A nanobody against an archaeal cob(I)yrinic acid a,c-diamide adenosyltransferase

The surface that this nanobody covered on its target, an archaeal cob(I)yrinic acid a,c-diamide adenosyltransferase, was largely helical. Alanines and glycines lay among leucines and a prominent arginine, with a glycine-rich loop and a patch of beta sheet to one side. Every structure and outcome here reflects a computed view of the interface, not a laboratory measurement.

Target sequence: MTTVHVYTGNGGGKTTAALGVALRSAGWKRKTVFIQFMKGRPTGELKAAKQLAPFLEIKQFGGREFVNLRKPSSADKKRAGKALDYARKALAQKPDLLVLDEANLAAAIGLVGPAEVLALARAAPKKTRIILTGRNAPKEFVAAADFVSEIRDVKRPRAGTKPVKGIEY

Starting nanobody: QVQLQESGGGLVQAGGSLRLSCVASGRTISDHLMVWFRQAPGKERKFVAAILDDVTLYAESVKGRFTISRDNAKNTVHLQMNSLKPEDTAVYYCHSLDLDAMRSYWGKGTQVTVSS

Backbone model:
Amino acid sequence: MTTVHVYTGNGGGKTTAALGVALRSAGWKRKTVFIQFMKGRPTGELKAAKQLAPFLEIKQFGGREFVNLRKPSSADKKRAGKALDYARKALAQKPDLLVLDEANLAAAIGLVGPAEVLALARAAPKKTRIILTGRNAPKEFVAAADFVSEIRDVKRPRAGTKPVKGIEY
Amino acid sequence: QVQLQESGGGLVQAGGSLRLSCVASGRTISDHLMVWFRQAPGKERKFVAAILDDVTLYAESVKGRFTISRDNAKNTVHLQMNSLKPEDTAVYYCHSLDLDAMRSYWGKGTQVTVSS
């Protein structure tokens, strides 16, 4: 069974932690596929991380607009489905690491089924580590994970400092 | 617990250079993901550069002008900033992420002002 990590919690830093693991893997010339759900706007760090091709492949499957969490659109659901399809195809290449960024929240609001995501993990090669990130991780993800981490900033910037897009949310 | 202190900021004319330092105390940061961010007034904080082991990344806007480096003996990360432009004016923040403990730390920032 593939090792599954869940990075969750309501604080910032989940995507940064997953990206850090991806950078470490790329430094060892190991293959990582990093798939972002729900967000289609590029961030500086994700753009920069593309410099590590072919060891780090990054795909974003969100639209340009933020998802309405209470009433997600059919287009949002279609994009999330395409993200999951891409993940299934990526696993055929037997990557060392697969990151499903924001998959926790995507599942929590019904853009993908939790069972679909876990079936992908069960079908993954044994060598492939899987990281699921996002707030509101479904209980099914937490129960199935080998490791669950709540990412916390020990010392945050002072009040009035805005979170860094793509690192802290 | 890690404490980070940035230094080396200041006022410089366009085309000039500055070298920022981020000194860590409390624990070694040699195996941390170290990141420089910057925040201009009224704007969101933006990624500048990162280093983890021998891997470096740069924002497109600074690539070729800025160099991130690490001095593990002094528990310090540097940002060499050359060919500075007025658009580089910002508060620069050092960020440390311990990937094994899943904890991050921030410095208080150092001001860089580039005049035309």
């Amino acid at each position: 069974m593939t090792t599954v990590h869940v990075y969750t919690g309501n604080g910032g830093g989940k995507t940064t932690a997953a990206l850090g693991v991806a950078l470490r893997s790329a430094g060892w010339k190991r293959k990582t596929v990093f798939i972002q759900f729900m967000k289609g706007r590029p961030t500086g760090e994700l753009k920069a991380a593309k410099q590590l091709a072919p060891f780090l492949e990054i795909k974003q499957f969100g639209g340009r607009e933020f998802v309405n969490l209470r009433k997600p659109s059919s287009a949002d659901k279609k994009r999330a489905g395409k993200a999951l399809d891409y993940a299934r195809k990526a696993l055929a290449q037997k990557p060392d690491l697969l990151v499903l960024d924001e998959a926790n929240l995507a599942a929590a609001i019904g853009l993908v089924g939790p069972a679909e995501v876990l079936a992908l993990a069960r079908a993954a090669p044994k060598k492939t580590r899987i990281i699921l990130t996002g707030r509101n991780a479904p209980k099914e993800f937490v129960a199935a994970a080998d490791f669950v981490s709540e990412i916390r900033d020990v010392k945050r910037p002072r009040a009035g400092t805005k979170p860094v897009k793509g690192i802290e949310y | 617990q890690v404490q980070l202190q940035e230094s080396g900021g200041g006022l410089v004319q366009a085309g000039g250079s500055l070298r920022l330092s981020c000194v860590a105390s409390g624990r070694t940061i040699s195996d941390h993901l170290m990141v420089w961010f910057r925040q201009a007034p009224g704007k969101e904080r933006k990624f500048v550069a990162a280093i983890l082991d021998d891997v470096t990344l740069y924002a497109e806007s600074v690539k070729g002008r800025f160099t991130i480096s690490r001095d593990n003996a002094k528990n310090t990360v540097h940002l060499q900033m050359n060919s500075l432009k007025p658009e580089d004016t910002a508060v620069y923040y050092c960020h440390s992420l311990d990937l094994d403990a899943m904890r991050s730390y921030w410095g208080k920032g150092t001001q860089v002002t580039v005049s035309s």

Residues are numbered sequentially along each chain, not by an antibody convention. At the start, the binder's framework residue F47 rested on target G44, E45 and A48. Its second hypervariable loop, CDR2, covered the helices around target L23, R24 and L52, while CDR3 reached from target A17 across to Y7, I151 and V154. Each design introduced one or more swaps into the current lead, the best binder up to that point.

Design 1. The L57I swap was predicted to leave the binder better able to bind the target. In CDR2, isoleucine met the same target residues as leucine had: L23, A48, A49 and L52. Branching nearer the backbone may have suited this nonpolar patch, though the unchanged contacts did not establish that. Farther away, binder M102 gained a backbone hydrogen bond with target R152. This design became the current lead.

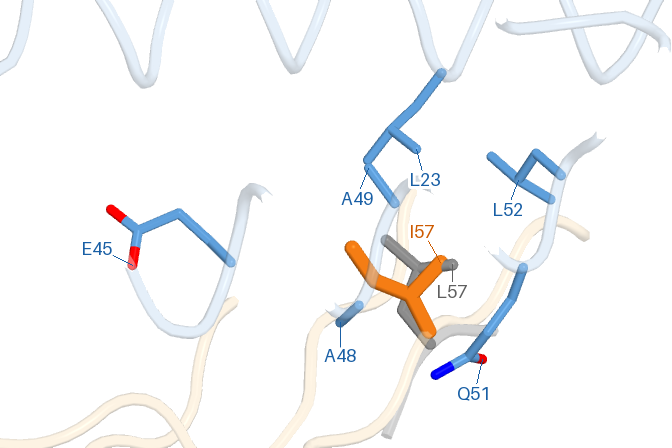
L57I beside target L23, A48, A49 and L52, with the old side chain in gray, the new one in orange and target residues in blue. The close-ups each come from a single predicted structure, whose polar contacts are dashed; the text goes by what most predictions agree on, which may be fewer bonds.

Design 2. Introducing I57V + Y105S gave looser predicted binding. The shorter valine kept target A48 and L52 but no longer reached L23 or A49. In CDR3, serine only grazed target V154, where tyrosine had packed. Binder Q1 picked up a contact with V154, but the backbone bond to target R152 disappeared. Lost packing at either position could explain the decline, and neither swap was kept.

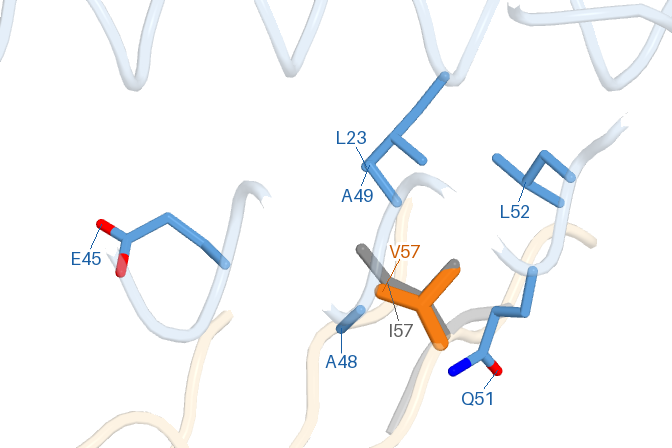
I57V with target L23, A48, A49 and L52.

Design 3. The L99P variant was compared with the current lead, and its predicted binding was judged far worse. This CDR3 leucine had lain against target A17 and G20, whose small size lets a side chain approach the helix closely. Proline made no lasting contact. Binder M102 also lost its bond to target R152, and binder R103 left target V154, suggesting that proline's constrained backbone had disturbed the loop more widely.

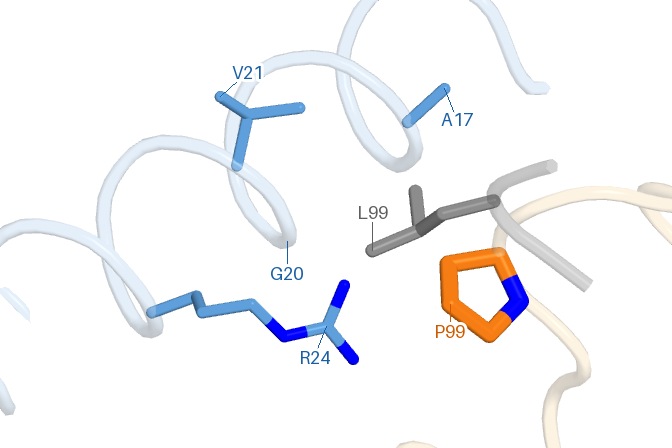
L99P with target A17, G20, V21 and R24.

Design 4. V55D + R103L was expected to leave the binder far less able to bind, and no reliable placement on the target emerged. In the current lead, V55 of CDR2 touched target L23 and L52, while R103 of CDR3 lay against target V154, near the like charge of R152. Putting a carboxylate among leucines may have outweighed any relief of repulsion, but the two effects were not separated.

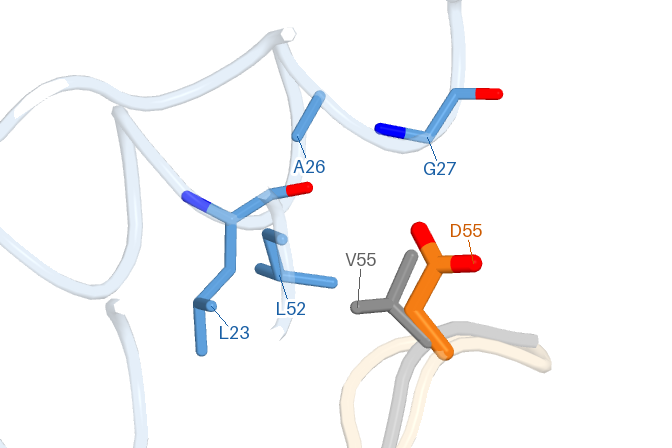
V55D laid onto the earlier design's pose, near target L23, A26, G27 and L52.

Design 5. With L99Y + S104K, modelled binding became much looser and the binder's position uncertain. Binder L99 had fitted against target A17 and G20, and binder S104 had formed backbone hydrogen bonds with target R152 and V154, plus a hydrogen bond to D153. Tyrosine may have crowded the helix, or lysine may have upset the backbone pairing beside the positive R152.

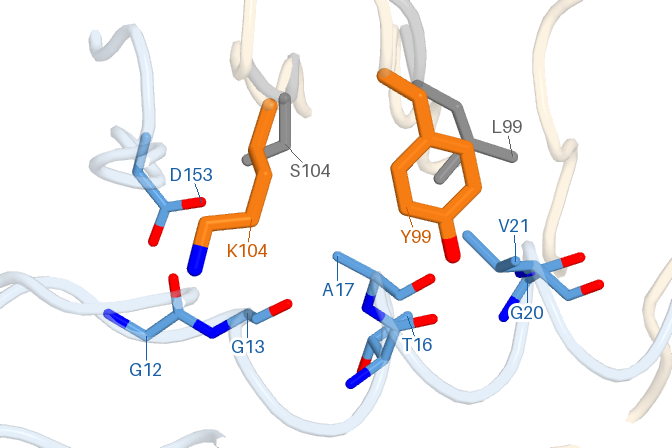
L99Y + S104K laid onto the earlier design's pose, near target G12, A17, G20 and D153.

Design 6. Set against the current lead, L33P + L52Y was judged far worse in predicted binding. L33 in the binder's CDR1 had only brushed target T16, G20 and L23, whereas L52 in its CDR2 had packed against target G20 and R24. The variant gave no dependable arrangement to inspect. Proline could have distorted CDR1, and tyrosine could have been too large for the space beside the helix.

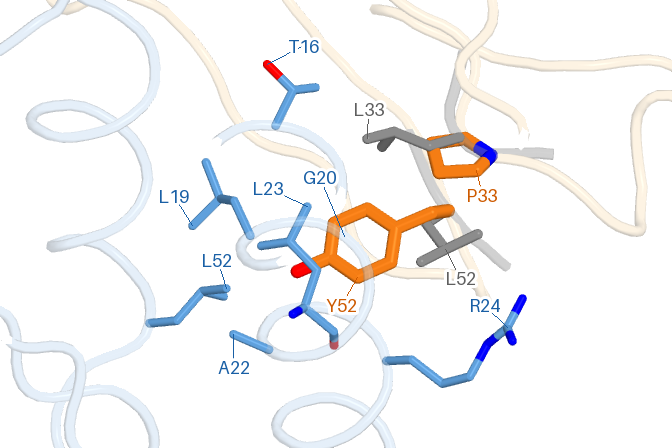
L33P + L52Y laid onto the earlier design's pose, near target T16, G20, L23 and R24.

Design 7. The I57W + R103F variant was predicted to be far less able to bind, and it could not be placed with confidence. Binder I57 had occupied the patch formed by target L23, A48, A49 and L52, which tryptophan plausibly overfilled. Replacing binder R103, beside target R152 and V154, with a rigid ring may also have contributed.

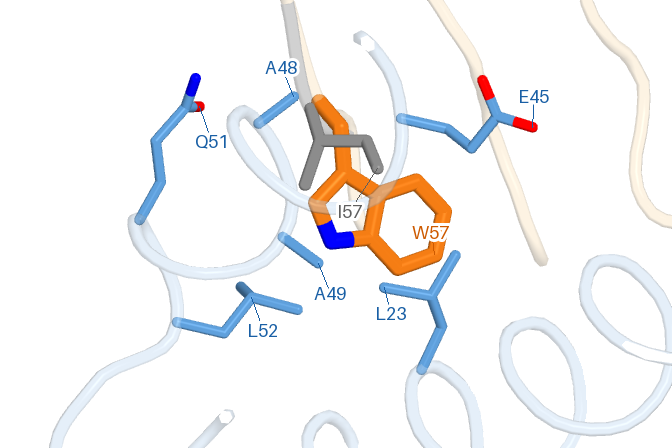
I57W laid onto the earlier design's pose, near target L23, A48, A49 and L52.

Design 8. Introducing D31Y + S104D loosened computed binding greatly and left the new contacts unresolved. D31 in CDR1 had made a backbone hydrogen bond to target R24, and binder S104 had hydrogen-bonded to target D153. Repulsion between the new aspartate and D153 is a reasonable explanation, although the tyrosine could not be excluded as a cause.

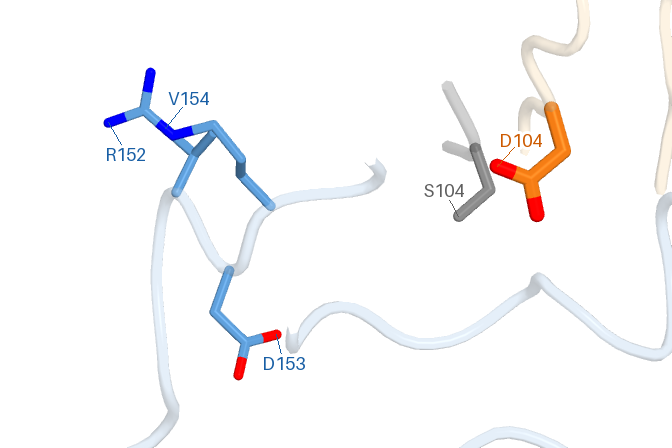
S104D with target R152, D153 and V154.

Design 9. L52Y + Y105Q was weighed against the current lead, and its predicted binding was far worse, without a trustworthy pose. The swaps replaced the binder's leucine on target G20 and R24 and its aromatic ring on target V154. Both designs containing L52Y had now fared badly, which cast suspicion on a ring at that position, though it was not tested alone.

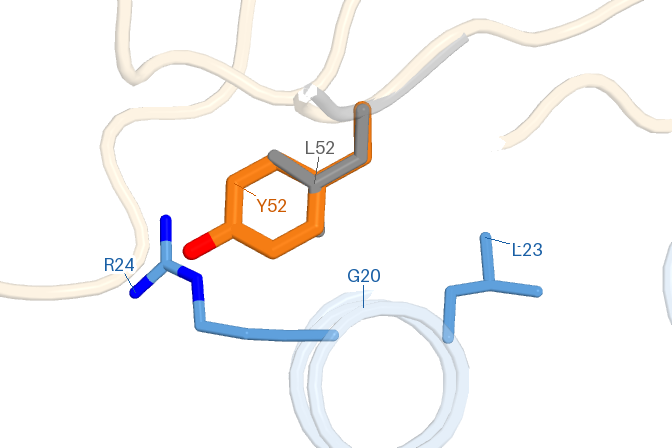
L52Y laid onto the earlier design's pose, near target G20, L23 and R24.

Design 10. I57L + Y58F + L99W was expected to leave the binder much less able to bind, and its placement was again doubtful. The first swap undid the earlier gain. Binder Y58 had bonded to target Q51 through the backbone, which phenylalanine could in principle preserve. Tryptophan in place of the leucine on target A17 and G20 seemed the likelier burden, consistent with the design carrying tyrosine there.

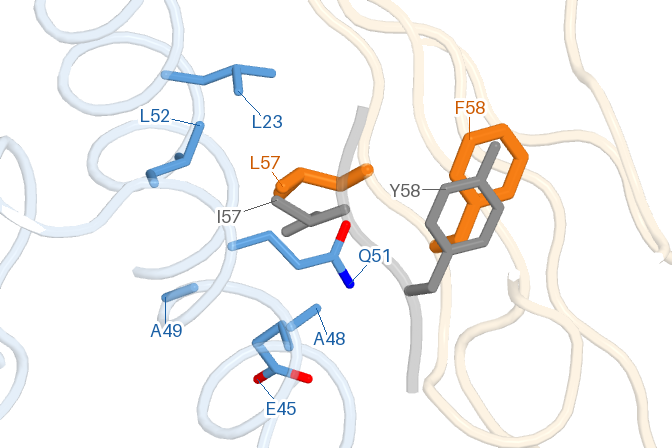
I57L + Y58F with target L23, A48, Q51 and L52.

Design 11. With L52I + S104Y, predicted binding tightened. Binder I52 retained target G20 and R24 and added L23. Binder Y104 kept a hydrogen bond to target D153 and settled against G12, where the absence of a side chain can let a ring lie close. The backbone bonds to target R152 and V154 were lost, as was binder Y105's contact with V154, but binder R103 no longer sat near the like charge of R152. New packing and reduced repulsion may have repaid those losses. Both swaps entered the current lead, their separate shares unknown.

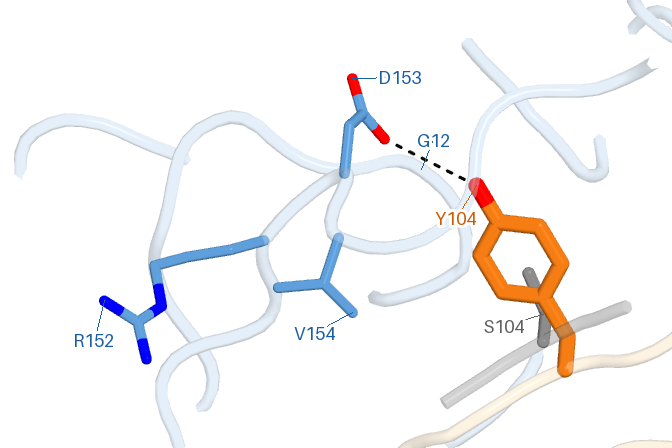
S104Y with target G12, R152, D153 and V154.

Design 12. Compared with the new current lead, D31S + Y58F + M102D was judged far worse in modelled binding, and no convincing complex formed. Binder D31 and Y58 had made backbone hydrogen bonds to target R24 and Q51, respectively. M102 of CDR3 had nestled among target Y7, A17, S149 and I151. A short, charged aspartate in that mostly nonpolar site was the most plausible cause, though it was not isolated.

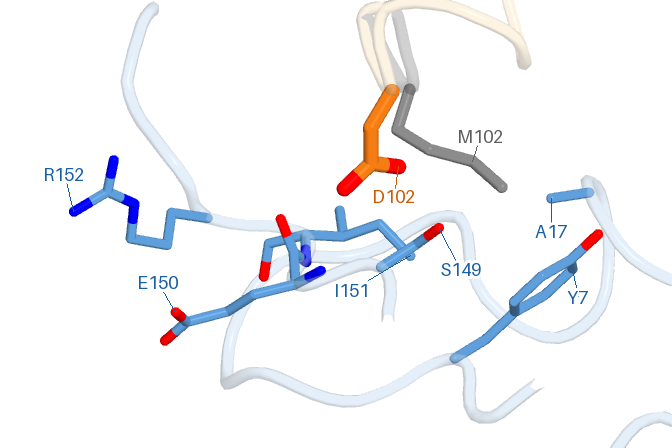
M102D laid onto the earlier design's pose, near target Y7, A17, S149 and I151.

Design 13. D31F + M102R + Y104F was predicted to leave the binder less able to bind. Binder F31 preserved the backbone bond to target R24. Binder R102 touched and hydrogen-bonded to target Y7 and S149, but gave up methionine's contacts with A17 and I151. Lacking a hydroxyl, binder F104 lost the bond to target D153 and only skimmed G12, G13 and I151. The new polar contacts apparently did not make up the difference.

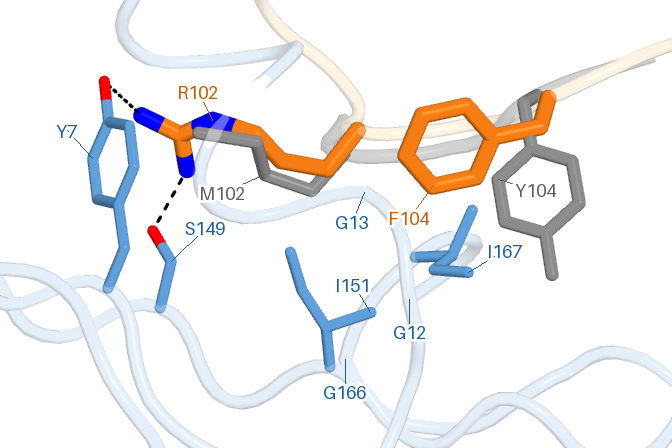
M102R + Y104F with target Y7, G12, G13, S149 and I151.

Design 14. Introducing M102F alone gave much looser predicted binding. Phenylalanine touched target Y7, A17, S149 and I151 just as methionine had, but the binder shifted on the target. The contacts alone did not explain so large a loss. Perhaps the site could accept a flexible chain, yet admit a rigid ring only by displacing the binder. The current lead kept its methionine.

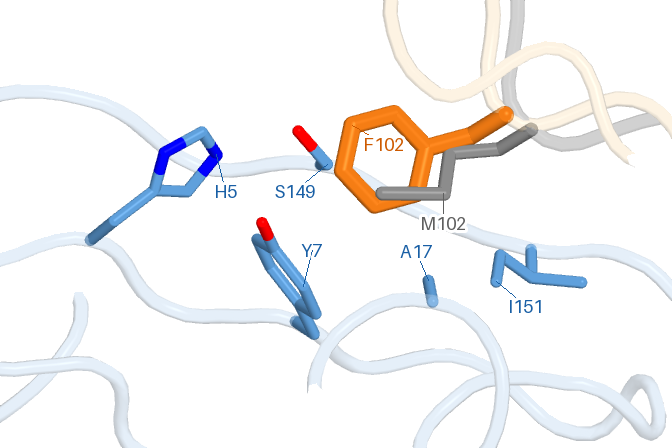
M102F with target H5, Y7, A17, S149 and I151.

Design 15. D53E + Y58H + L97V was compared with the current lead, and its predicted binding was judged better. In CDR2, the longer E53 traded aspartate's salt bridge with target R24 for packing against that arginine and a hydrogen bond to target W28. Binder H58 kept the backbone bond to target Q51. In CDR3, V97 scarcely reached target T16, whereas leucine had covered T16 and A17. Binder Y104 gained packing and a hydrogen bond at the backbone of target G13, while binder D31 lost its bond to target R24. Glutamate's reach or a resettled CDR3 may have helped, but no swap could be credited alone. All three were kept.

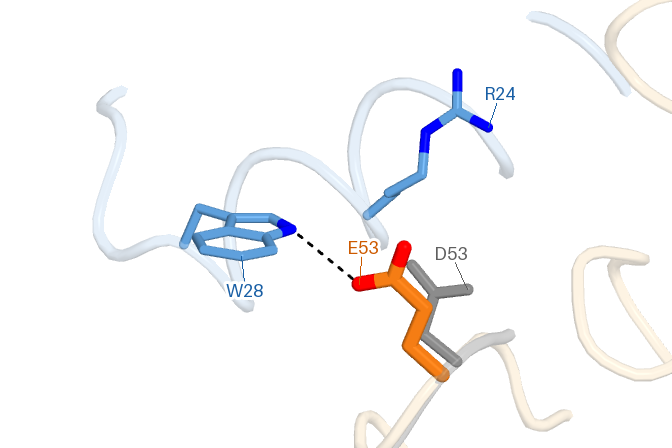
D53E with target R24 and W28.

Design 15 was the best overall, carrying L52I + D53E + L57I + Y58H + L97V + S104Y. Its predicted binding was far better than that of the starting nanobody, and its interface was modelled with confidence.

Final nanobody: QVQLQESGGGLVQAGGSLRLSCVASGRTISDHLMVWFRQAPGKERKFVAAIIEDVTIHAESVKGRFTISRDNAKNTVHLQMNSLKPEDTAVYYCHSVDLDAMRYYWGKGTQVTVSS

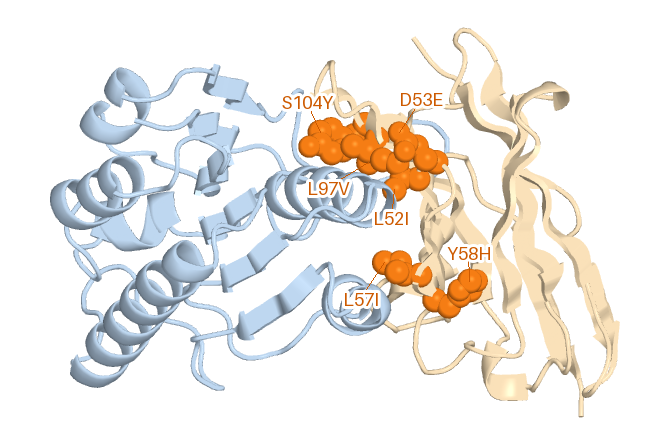
The final complex, with the target in pale blue, the binder in pale orange and the side chains that differ from the start as orange spheres.

On the target's helices, the predictions favored medium-sized aliphatic side chains: isoleucine at binder positions 52 and 57, valine at 55 and leucine at 99, alongside the unvaried framework F47. In CDR3 they favored flexible methionine at 102, against target Y7 and I151, and tyrosine at 104, offering both a ring and a hydroxyl to the glycine-rich loop. The best combination also placed binder E53 beside target R24 and W28 and kept a backbone bond from binder position 58 to target Q51.

The clearest things to avoid in the binder were proline at 99 and phenylalanine at 102, each tested alone. Less directly, combined swaps argued against aromatic rings at 52, 57 and 99, a shorter chain at 57, aspartate at 55 or 104, and either charge at 102. Overall, the predictions favored refining the shape of existing nonpolar contacts over enlarging them.